Notebook: changes to an antibody Fv against Holliday junction resolvase

The target was the Holliday junction resolvase from Pseudoalteromonas sp., a member of a family of enzymes that cut four-way DNA junctions; the sequence used may be one domain of it. Every structure, and every verdict on binding drawn from one, was computed; nothing here was measured at the bench.

Target sequence: MKNGRNKGNSYERKLAKEFREMGFSDCKTSRYESKMLDDMKVDLTNTGFFNIQAKAVERLSPTYHEIIKSMPKDSNYNVIFHKKNHKGEVVVMSKDDFYEIVEMLINLDILKTK

The binder was an antibody Fv, with heavy-chain residues marked H: and light-chain residues marked L:. Residues without a prefix belong to the target. Numbering runs sequentially along each chain and follows no antibody scheme.

Starting heavy and light chains: VH: EVQLQQSGPVLVKPGASVKISCKASGYEQVGPISHWVRQSNGKSLEWIGRINTWFGSGSYKHNFKDKASLTVDKSSSTAYMELHSLTSEDSAVYYCARAFLQYWGQGTTLTVSS VL: QAVVTQESALTTSPGETVTLTCRSSTGDLGLFTLANWVQEKPDHLFTGLIAGISNRLPGVPARFSGSLIGDKAALTITGAQTEDEAIYFCALWYQRRWVFGGGTKLTVL

Predicted structure:
């Protein structure tokens, strides 16, 4: 039995459920959906314009930068969900993509600069 | 006020490459994203791609991946679009746009004629 | 691929209220599919009017407003003026790409 693999698979299923509850009703894990999507380093499907990788590990190998670089070069925002036991969960994305979202929120008058 | 000044009109032969510039001026907050759009036959608008002028990272509509190259010169606050292997079908007016399409350059007319 | 549909032309008179519409083949407009309005005047003078369905951009006259009407984005000019004669493009921000409609030529007589 591979405890690390079971932990990672469990985390992916939890995230897929959370996305479905937000309205992404067709969201599934890539392993469930197809081998091709699983081979593309994207762990969830049908998550709008996000590509999601899920990591439930105490120490990342490869690093955040390496993971982002390996993810698809498409029009989606590449995002890592990283969970550590008893230390919470974080979301990591490139600074470029984050600032694009910030610019959009400012121009939609959702995010005020004053 | 924000102004986007583009380079002047260009007349070239098929097979050539051209480089169009877009310089932002004004001390308003415009954010980092420069979009590029072309207008063919004085009517239809087509998005080409965008570049983050702070990081130099660009992305492109699929059919422009081999046609256009976006770059930035951070020292002069100037974005560039290079167009390659030009044909008469590339004849159009090319625009840069900033701040989620709020501000537009004056356009650069490209004529590709034998 | 998203297709954006606009009226090809509309005619109004000074002082009248006119509404231009924009429909997306991708379905509902909302958080993940946003519509902007851009004005083109002679010679190639492009100016953003509305961002994200309803946000009137700085410096845009108050007579311009954006809204949703059913599944369509709408640009309303309340009390049209002769200088409002222009081509109006709807631009969808869809999957991190802009997709433009064919533009509506507004004539003010």
């Amino acid at each position: 039995m591979k405890n690390g693999r079971n932990k990672g698979n469990s985390y992916e299923r939890k995230l897929a459920k959370e996305f479905r509850e937000m309205g992404f009703s067709d969201c599934k894990t890539s392993r469930y959906e197809s081998k091709m999507l699983d081979d593309m380093k994207v762990d969830l499907t049908n998550t709008g314009f996000f590509n999601i990788q899920a990591k439930a590990v105490e120490r990342l190998s490869p690093t955040y930068h390496e993971i982002i670089k390996s993810m698809p070069k498409d029009s989606n925002y590449n995002v890592i969900f990283h969970k550590k036991n008893h230390k919470g969960e974080v979301v990591v994305m490139s600074k470029d993509d984050f600032y694009e979202i910030v610019e959009m929120l400012i121009n939609l008058d959702i995010l005020k600069t004053k | 006020e924000v102004q986007l000044q583009q380079s002047g009109p260009v007349l070239v032969k098929p097979g050539a490459s051209v480089k169009i510039s877009c310089k932002a001026s004004g001390y308003e907050q415009v954010g980092p994203i420069s979009h590029w759009v072309r207008q063919s036959n004085g009517k239809s608008l087509e998005w080409i791609g965008r570049i983050n002028t702070w990081f130099g990272s660009g992305s492109y509509k699929h059919n422009f991946k081999d046609k256009a190259s976006l770059t930035v010169d951070k020292s002069s606050s100037t974005a560039y679009m290079e167009l390659h292997s030009l044909t008469s079908e590339d004849s159009a007016v090319y625009y840069c746009a900033r701040a989620f399409l709020q501000y537009w350059g004056q356009g650069t007319t490209l004529t590709v004629s034998s | 691929q998203a297709v954006v549909t606009q009226e090809s032309a509309l005619t109004t008179s000074p002082g009248e209220t006119v509404t231009l519409t924009c429909r997306s083949s991708t379905g509902d407009l909302g958080l993940f599919t946003l519509a902007n309005w851009v004005q083109e005047k002679p010679d190639h003078l492009f100016t953003g009017l509305i961002a994200g369905i309803s946000n009137r951009l700085p410096g845009v006259p108050a007579r311009f407003s954006g809204s949703l009407i059913g599944d369509k984005a709408a640009l309303t000019i309340t009390g049209a003026q002769t200088e409002d004669e222009a081509i109006y493009f709807c631009a969808l921000w869809y999957q991190r790409r802009w997709v433009f409609g064919g533009g509506t030529k507004l004539t003010v007589l």

In its model, the starting design sat mainly on helical target residues between Lys95 and Leu108, with the light chain also reaching the loop and strand at Ser75 to Tyr77. Much of this surface is acidic. H:Arg50 formed salt bridges with Asp96 and Glu100, and L:Arg96 did so with Asp97 and Glu100. H:Ile33 packed on Glu100 and Glu103, H:Phe55 on Lys95, Asp96 and Tyr99, and H:Phe100 on Met104 and Asn107. L:Leu34 and L:Asn55 covered Leu108. This was the first current lead.

1. Design 1 carried two changes, H:Trp54Leu in CDR-H2 and L:Arg96His in CDR-L3. For this binder, the association with the target was predicted to be strongly disfavored relative to the current lead, which was kept. H:Trp54 had packed on Tyr99. L:Arg96 had packed on Ser75, Asn76 and Tyr77, hydrogen-bonded to the backbone of Ser75 and Asn76, and bridged Asp97 and Glu100. Neither new side chain could be placed reliably. Histidine is smaller and mostly uncharged at neutral pH, so it probably could not replace the arginine's pairing with two acids, though the tryptophan change may have contributed.

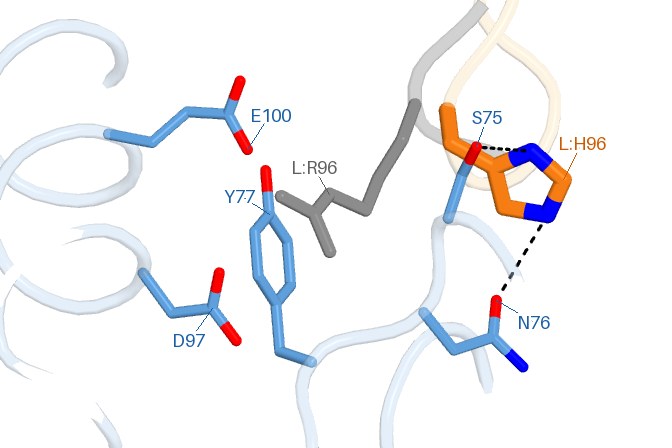
Close-up of L:Arg96His, with the old side chain in gray, the new one in orange, and target residues Ser75, Asn76, Tyr77, Asp97 and Glu100 in blue. In every panel, a dashed line is a polar contact in that particular model; only those that persist from model to model count as bonds in the text.

2. Design 2 combined L:Ala51His, in the light-chain framework, with L:Arg96Tyr. The complex was predicted to bind much less tightly than the current lead, which stayed in place. L:Ala51 had only grazed Asn107 and Leu108, whereas L:Arg96 held the salt bridges and backbone hydrogen bonds described above. The model settled on no dependable position for either replacement. Tyrosine offers an aromatic ring but no positive charge, which likely suits the Asp97 and Glu100 side of this pocket poorly; the pair of changes was not separated.

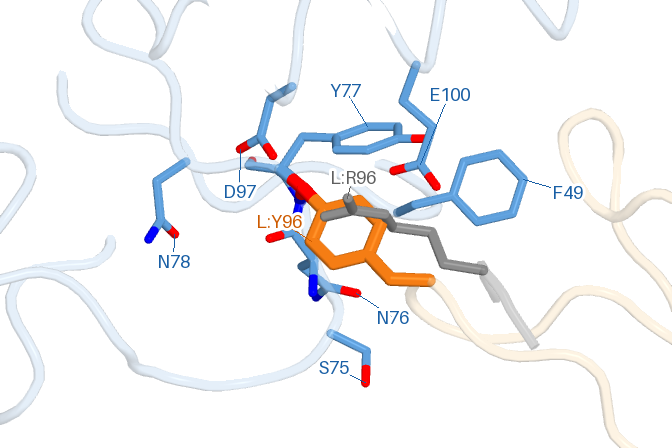
Close-up of L:Arg96Tyr near target residues Phe49, Ser75, Asn76, Tyr77, Asn78, Asp97 and Glu100.

3. Design 3 made three changes: H:Arg50Lys in CDR-H2, L:Phe32Tyr in CDR-L1 and L:Arg96Glu in CDR-L3. Compared with the current lead, it was predicted to reduce affinity for the target by a large margin, and it was not carried forward. H:Arg50 had bridged Asp96 and Glu100, L:Phe32 had no lasting target contact, and L:Arg96 had bridged Asp97 and Glu100. None of the new side chains was confidently positioned. Glutamate put a negative charge where the target is already negative, so repulsion is a plausible cause, but the other two changes cannot be excluded.

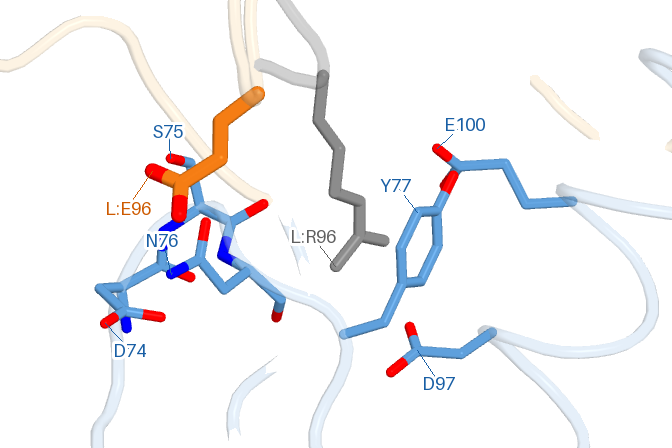
Close-up of L:Arg96Glu, laid onto the earlier design's pose, with target residues Asp74, Ser75, Asn76, Tyr77, Asp97 and Glu100.

4. Design 4 altered H:Gln29Asn and H:Pro32Tyr in CDR-H1, together with L:Ala51Tyr in the light-chain framework. For this binder, the association with the target was predicted to be disfavored relative to the current lead, which was retained. The old residues did little at the interface: H:Gln29 had no steady contact, H:Pro32 lightly touched Glu103, and L:Ala51 brushed Asn107 and Leu108. The new ones had no trustworthy placement. Two of them are bulky tyrosines, and crowding at the edge of the interface may be to blame, but the contacts do not show which change mattered.

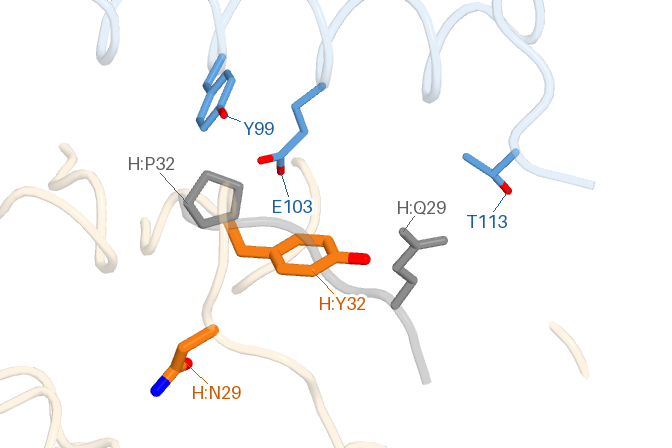
Close-up of H:Pro32Tyr and H:Gln29Asn near target residues Tyr99, Glu103 and Thr113.

5. Design 5 joined H:Ser57Ala in CDR-H2, H:Phe100Leu in CDR-H3 and L:Arg96Ser in CDR-L3. The complex was predicted to bind far less tightly than the current lead, so the lead did not change. Before the changes, H:Ser57 hydrogen-bonded to Asp96, H:Phe100 packed on Met104 and Asn107, and L:Arg96 made its salt bridges and backbone hydrogen bonds. The model gave no firm position for the replacements. All three lost something, either a polar group, an aromatic ring or a charge, and this design alone could not apportion the damage.

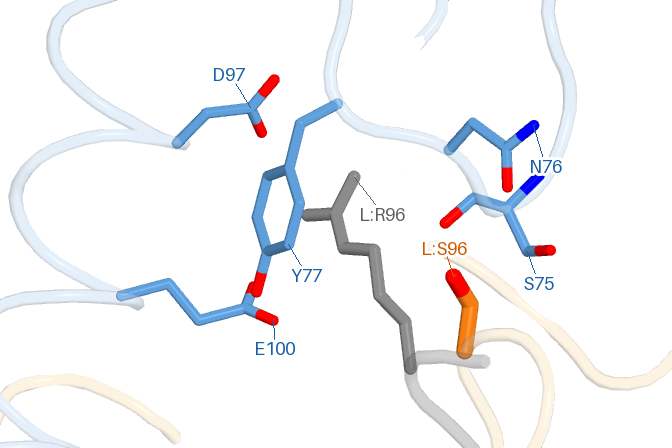
Close-up of L:Arg96Ser, laid onto the earlier design's pose, with target residues Ser75, Asn76, Tyr77, Asp97 and Glu100.

6. Design 6 paired H:Phe100Tyr in CDR-H3 with L:Ala51Leu in the light-chain framework. Compared with the current lead, it was predicted to preserve affinity for the target, at about the same level, and the lead was left as it was. H:Phe100 had packed on Met104 and Asn107; H:Tyr100 packed on Glu103 and Met104 and hydrogen-bonded through its side chain to the backbone of Glu100. L:Leu51 packed on Asn107 and Leu108, which alanine had only skimmed. Tyrosine keeps the aromatic ring, so the new contacts may simply have offset the lost one.

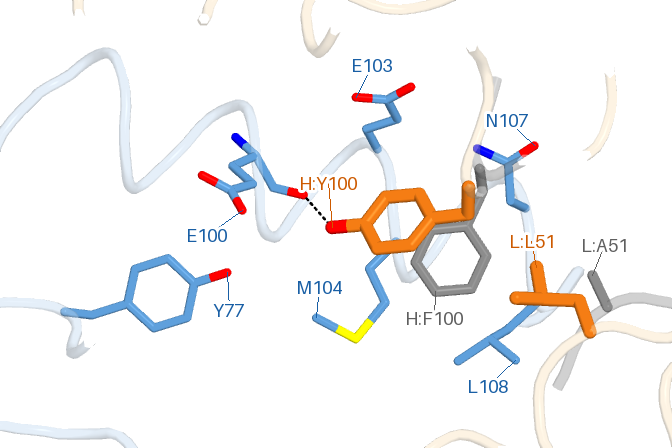
Close-up of H:Phe100Tyr and L:Ala51Leu near target residues Tyr77, Glu100, Glu103, Met104, Asn107 and Leu108.

7. Design 7 changed H:Ile33Asn in CDR-H1, H:Phe100Met in CDR-H3 and L:Gly52Ile in CDR-L2. For this binder, the association with the target was predicted to be disfavored relative to the current lead, which remained. H:Ile33 had packed on Glu100 and Glu103, with its backbone hydrogen-bonded to Glu103; H:Phe100 had packed on Met104 and Asn107; L:Gly52 had made slight contact with Leu108. The new side chains were not placed with confidence. Asparagine gives less greasy surface than isoleucine, and methionine lacks the aromatic ring, so weaker packing is a reasonable but unproven explanation.

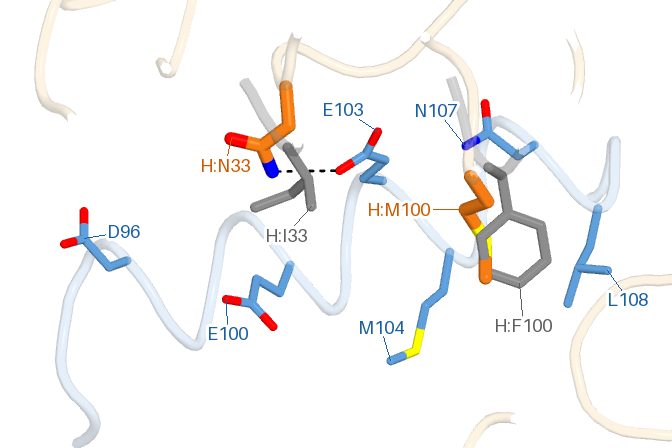
Close-up of H:Phe100Met and H:Ile33Asn near target residues Asp96, Glu100, Glu103, Met104, Asn107 and Leu108.

8. Design 8 made a single change, L:Arg96Ser. The complex was predicted to bind far less tightly than the current lead, which was kept. With nothing else altered, the loss belongs to this position. The arginine had packed on Ser75, Asn76 and Tyr77, hydrogen-bonded to the backbone of Ser75 and Asn76, and bridged Asp97 and Glu100. Serine had no reliable pose; being short and uncharged, it presumably could neither fill that space nor pair with the acids.

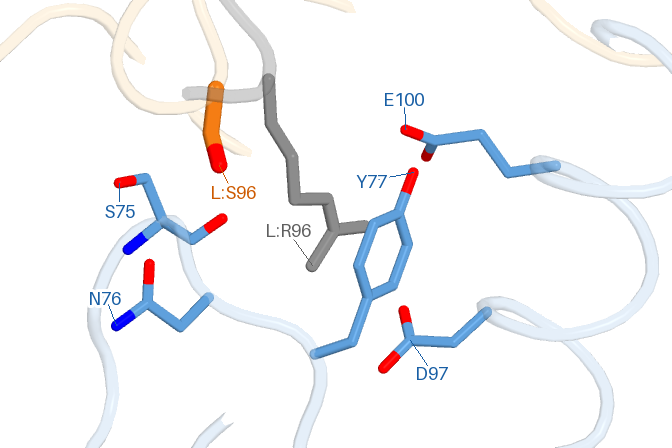
Close-up of L:Arg96Ser as a single change, laid onto the earlier design's pose, with target residues Ser75, Asn76, Tyr77, Asp97 and Glu100.

9. Design 9 carried H:Ile33Tyr in CDR-H1 and H:Ala99Arg in CDR-H3. Compared with the current lead, it was predicted to enhance affinity for the target, and it became the new lead. H:Tyr33 kept the packing on Glu100 and Glu103, added Tyr99, and hydrogen-bonded to Asp96 and to the backbone of Asp96 and Glu100. H:Arg99 made only light contact with Glu103, Ile106 and Asn107. Nearby, H:Phe100 gained packing on Glu103 and L:Trp93 on Glu100, while H:Asn52 lost its packing on Asp96. Tyrosine's mix of ring and hydroxyl probably helped, although the arginine's share is unknown.

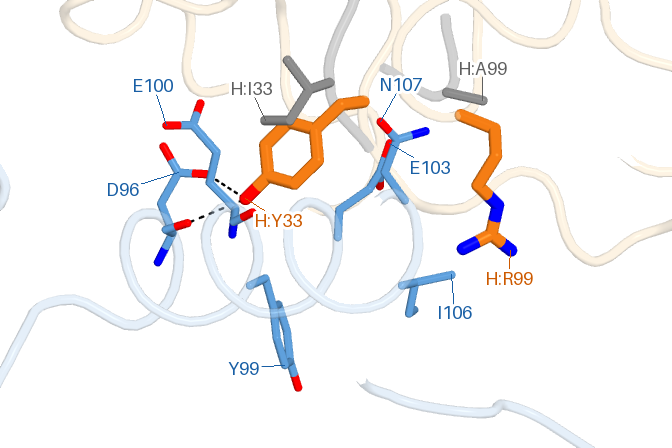
Close-up of H:Ile33Tyr and H:Ala99Arg near target residues Asp96, Tyr99, Glu100, Glu103, Ile106 and Asn107.

10. Design 10, built on that lead, added H:Arg50Leu in CDR-H2 and H:Phe100Asn in CDR-H3. For this binder, the association with the target was predicted to be strongly disfavored relative to the current lead, which was unchanged. H:Arg50 had bridged Asp96 and Glu100; H:Leu50 kept no steady contact. H:Phe100 had packed on Glu103, Met104 and Asn107, but H:Asn100 packed on Asn107 alone. Leucine cannot form a salt bridge and asparagine has no ring, so both losses plausibly counted.

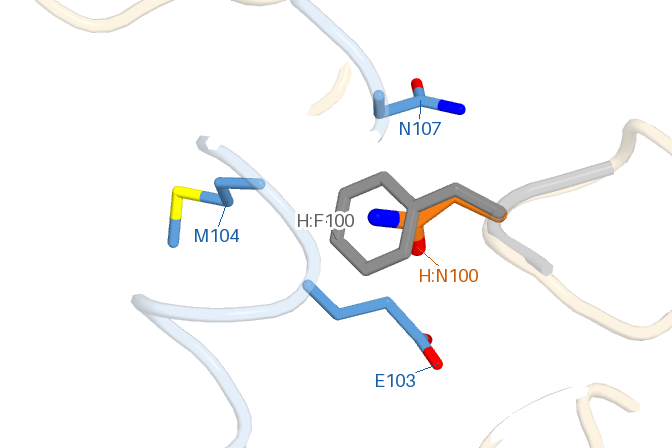
Close-up of H:Phe100Asn near target residues Glu103, Met104 and Asn107.

11. Design 11 combined H:Gly31Asn in CDR-H1 with H:Arg50Ile in CDR-H2. The complex was predicted to bind much less tightly than the current lead, which was retained. H:Gly31 had merely touched Glu103, while H:Arg50 had bridged Asp96 and Glu100. Neither replacement was modelled in a dependable position. Isoleucine carries no charge, so the missing salt bridges are the likelier cause, without ruling out the glycine change.

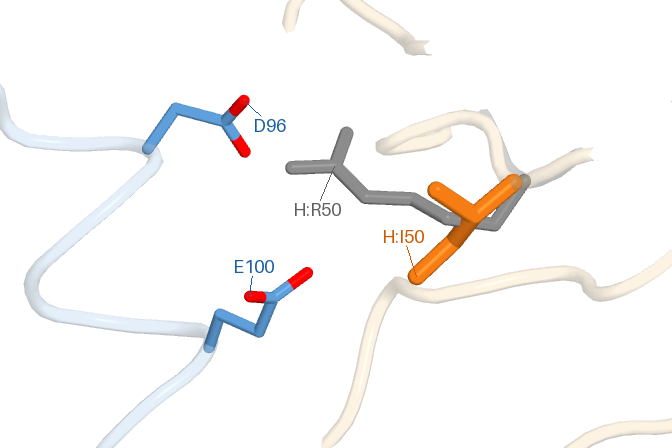
Close-up of H:Arg50Ile, laid onto the earlier design's pose, with target residues Asp96 and Glu100.

12. Design 12 tested H:Pro32Glu in CDR-H1 on its own. Compared with the current lead, it was predicted to reduce affinity for the target greatly, and it was dropped. The proline had made only slight contact with Glu103, and the glutamate had no confident placement. A second negative charge beside Glu103 would be expected to repel it, which may explain so large an effect at a lightly used position.

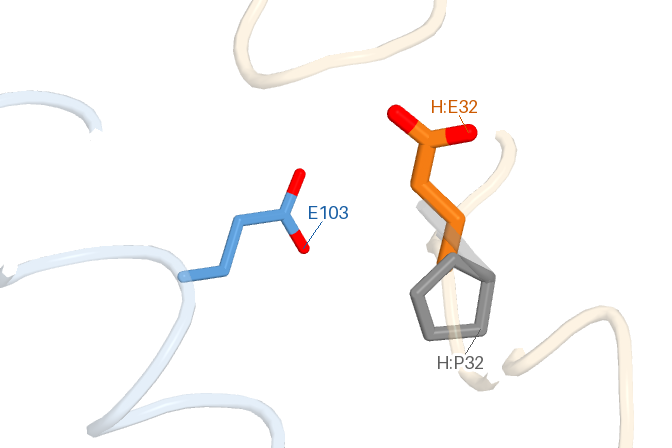
Close-up of H:Pro32Glu near target residue Glu103.

13. Design 13 brought together H:Ser57Tyr in CDR-H2, H:Phe100Gln in CDR-H3 and L:Leu34Pro in CDR-L1. For this binder, the association with the target was predicted to be strongly disfavored relative to the current lead, which stayed. H:Ser57 had hydrogen-bonded to Asp96, H:Phe100 had packed on Glu103, Met104 and Asn107, and L:Leu34 had packed on Met104 and Leu108. None of the replacements was placed reliably. Swapping phenylalanine for polar glutamine probably weakened the packing, but the three effects cannot be separated.

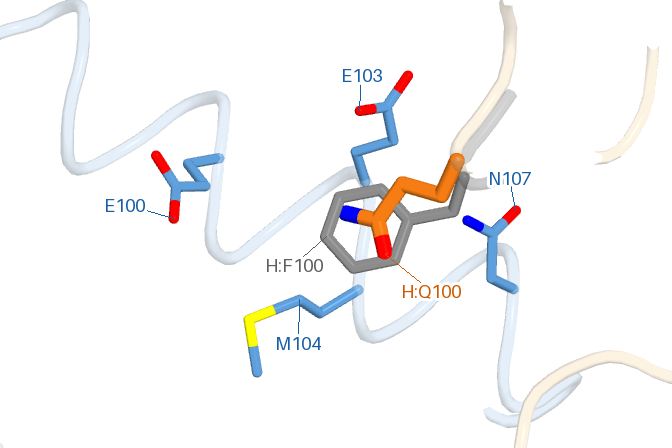
Close-up of H:Phe100Gln near target residues Glu100, Glu103, Met104 and Asn107.

14. Design 14 made one change, H:Phe55Leu in CDR-H2. The complex was predicted to bind more tightly than the current lead, and it took over as lead. H:Phe55 had packed on Lys95, Asp96 and Tyr99; H:Leu55 kept Lys95 and Asp96 but gave up Tyr99. The contacts therefore do not explain the gain. A smaller greasy side chain may simply fit better here.

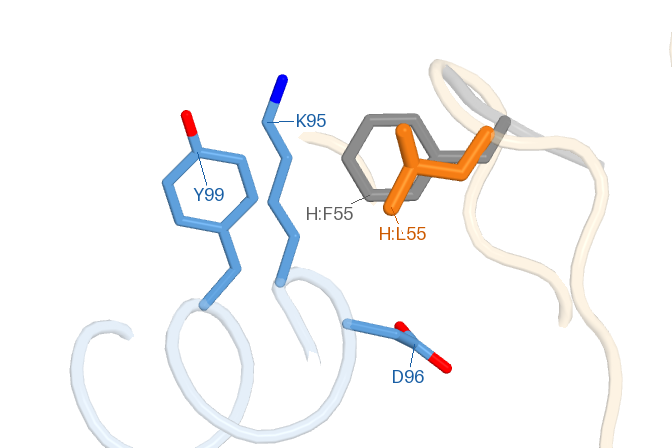
Close-up of H:Phe55Leu near target residues Lys95, Asp96 and Tyr99.

15. Design 15 added H:Ser57Val in CDR-H2, L:Ala35Val in CDR-L1 and L:Asn55Arg in CDR-L2. Compared with the current lead, it was predicted to enhance affinity for the target, and it became the lead. H:Val57 exchanged the serine's hydrogen bond to Asp96 for packing on the same residue. Position L:35 had no steady target contact before or after. L:Arg55 kept the packing on Asp109 and the hydrogen bond to the backbone of Asn107, and added one to the backbone of Ile106. L:Phe32 also gained packing on Ile110. The longer, charged arginine probably suits this edge near Asp109, but the credit cannot be divided among the three.

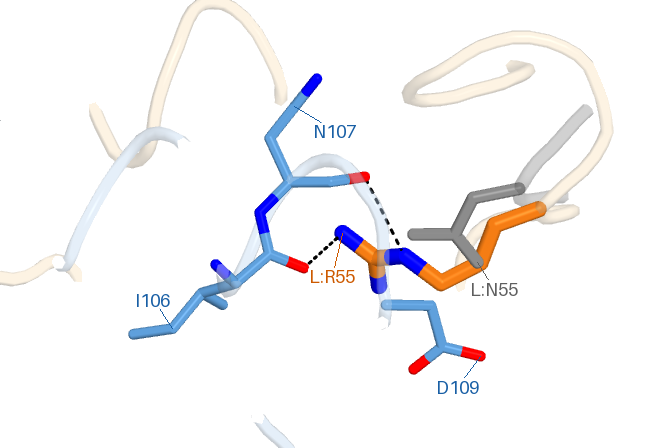
Close-up of L:Asn55Arg near target residues Ile106, Asn107 and Asp109.

Design 15 was the best overall, predicted to bind far more tightly than the starting design. It carried H:Ile33Tyr, H:Phe55Leu, H:Ser57Val, H:Ala99Arg, L:Ala35Val and L:Asn55Arg. In its confident model, H:Arg99 formed a salt bridge with Glu103.

Final heavy and light chains: VH: EVQLQQSGPVLVKPGASVKISCKASGYEQVGPYSHWVRQSNGKSLEWIGRINTWLGVGSYKHNFKDKASLTVDKSSSTAYMELHSLTSEDSAVYYCARRFLQYWGQGTTLTVSS VL: QAVVTQESALTTSPGETVTLTCRSSTGDLGLFTLVNWVQEKPDHLFTGLIAGISRRLPGVPARFSGSLIGDKAALTITGAQTEDEAIYFCALWYQRRWVFGGGTKLTVL

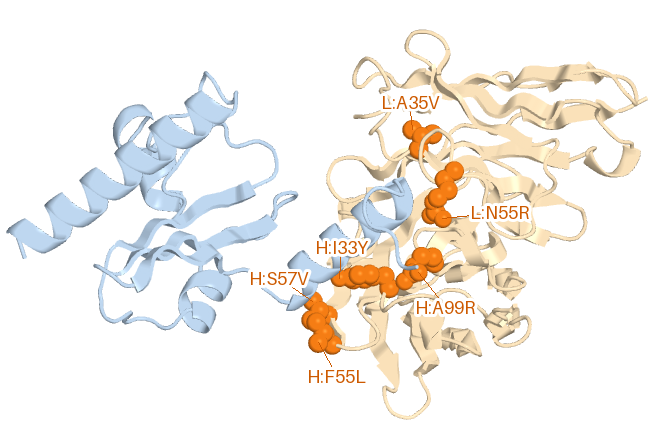
The whole final complex, with the target in pale blue, the binder in pale orange, and the side chains that differ from the start as orange spheres.

What this target wants, as far as the predictions go, is positive charge against its acidic helix, backed by well-fitted packing. The clearest case is L:96, where arginine is favored: serine alone was costly, and histidine, tyrosine and glutamate all appeared in designs that fared far worse. Arginine is also favored at H:50, since lysine, leucine and isoleucine each came with large losses, though always alongside other changes. Negative charge is best avoided at H:32, beside Glu103.

At H:100 the predictions favor an aromatic side chain. Tyrosine held level, while leucine, methionine, asparagine and glutamine all sat in weaker designs, none tested alone. Tyrosine looks good at H:33, where it can both pack and hydrogen-bond, and leucine is preferred to phenylalanine at H:55. Valine at H:57 and arginine at L:55 came in together, so each is a promising choice rather than a proven one.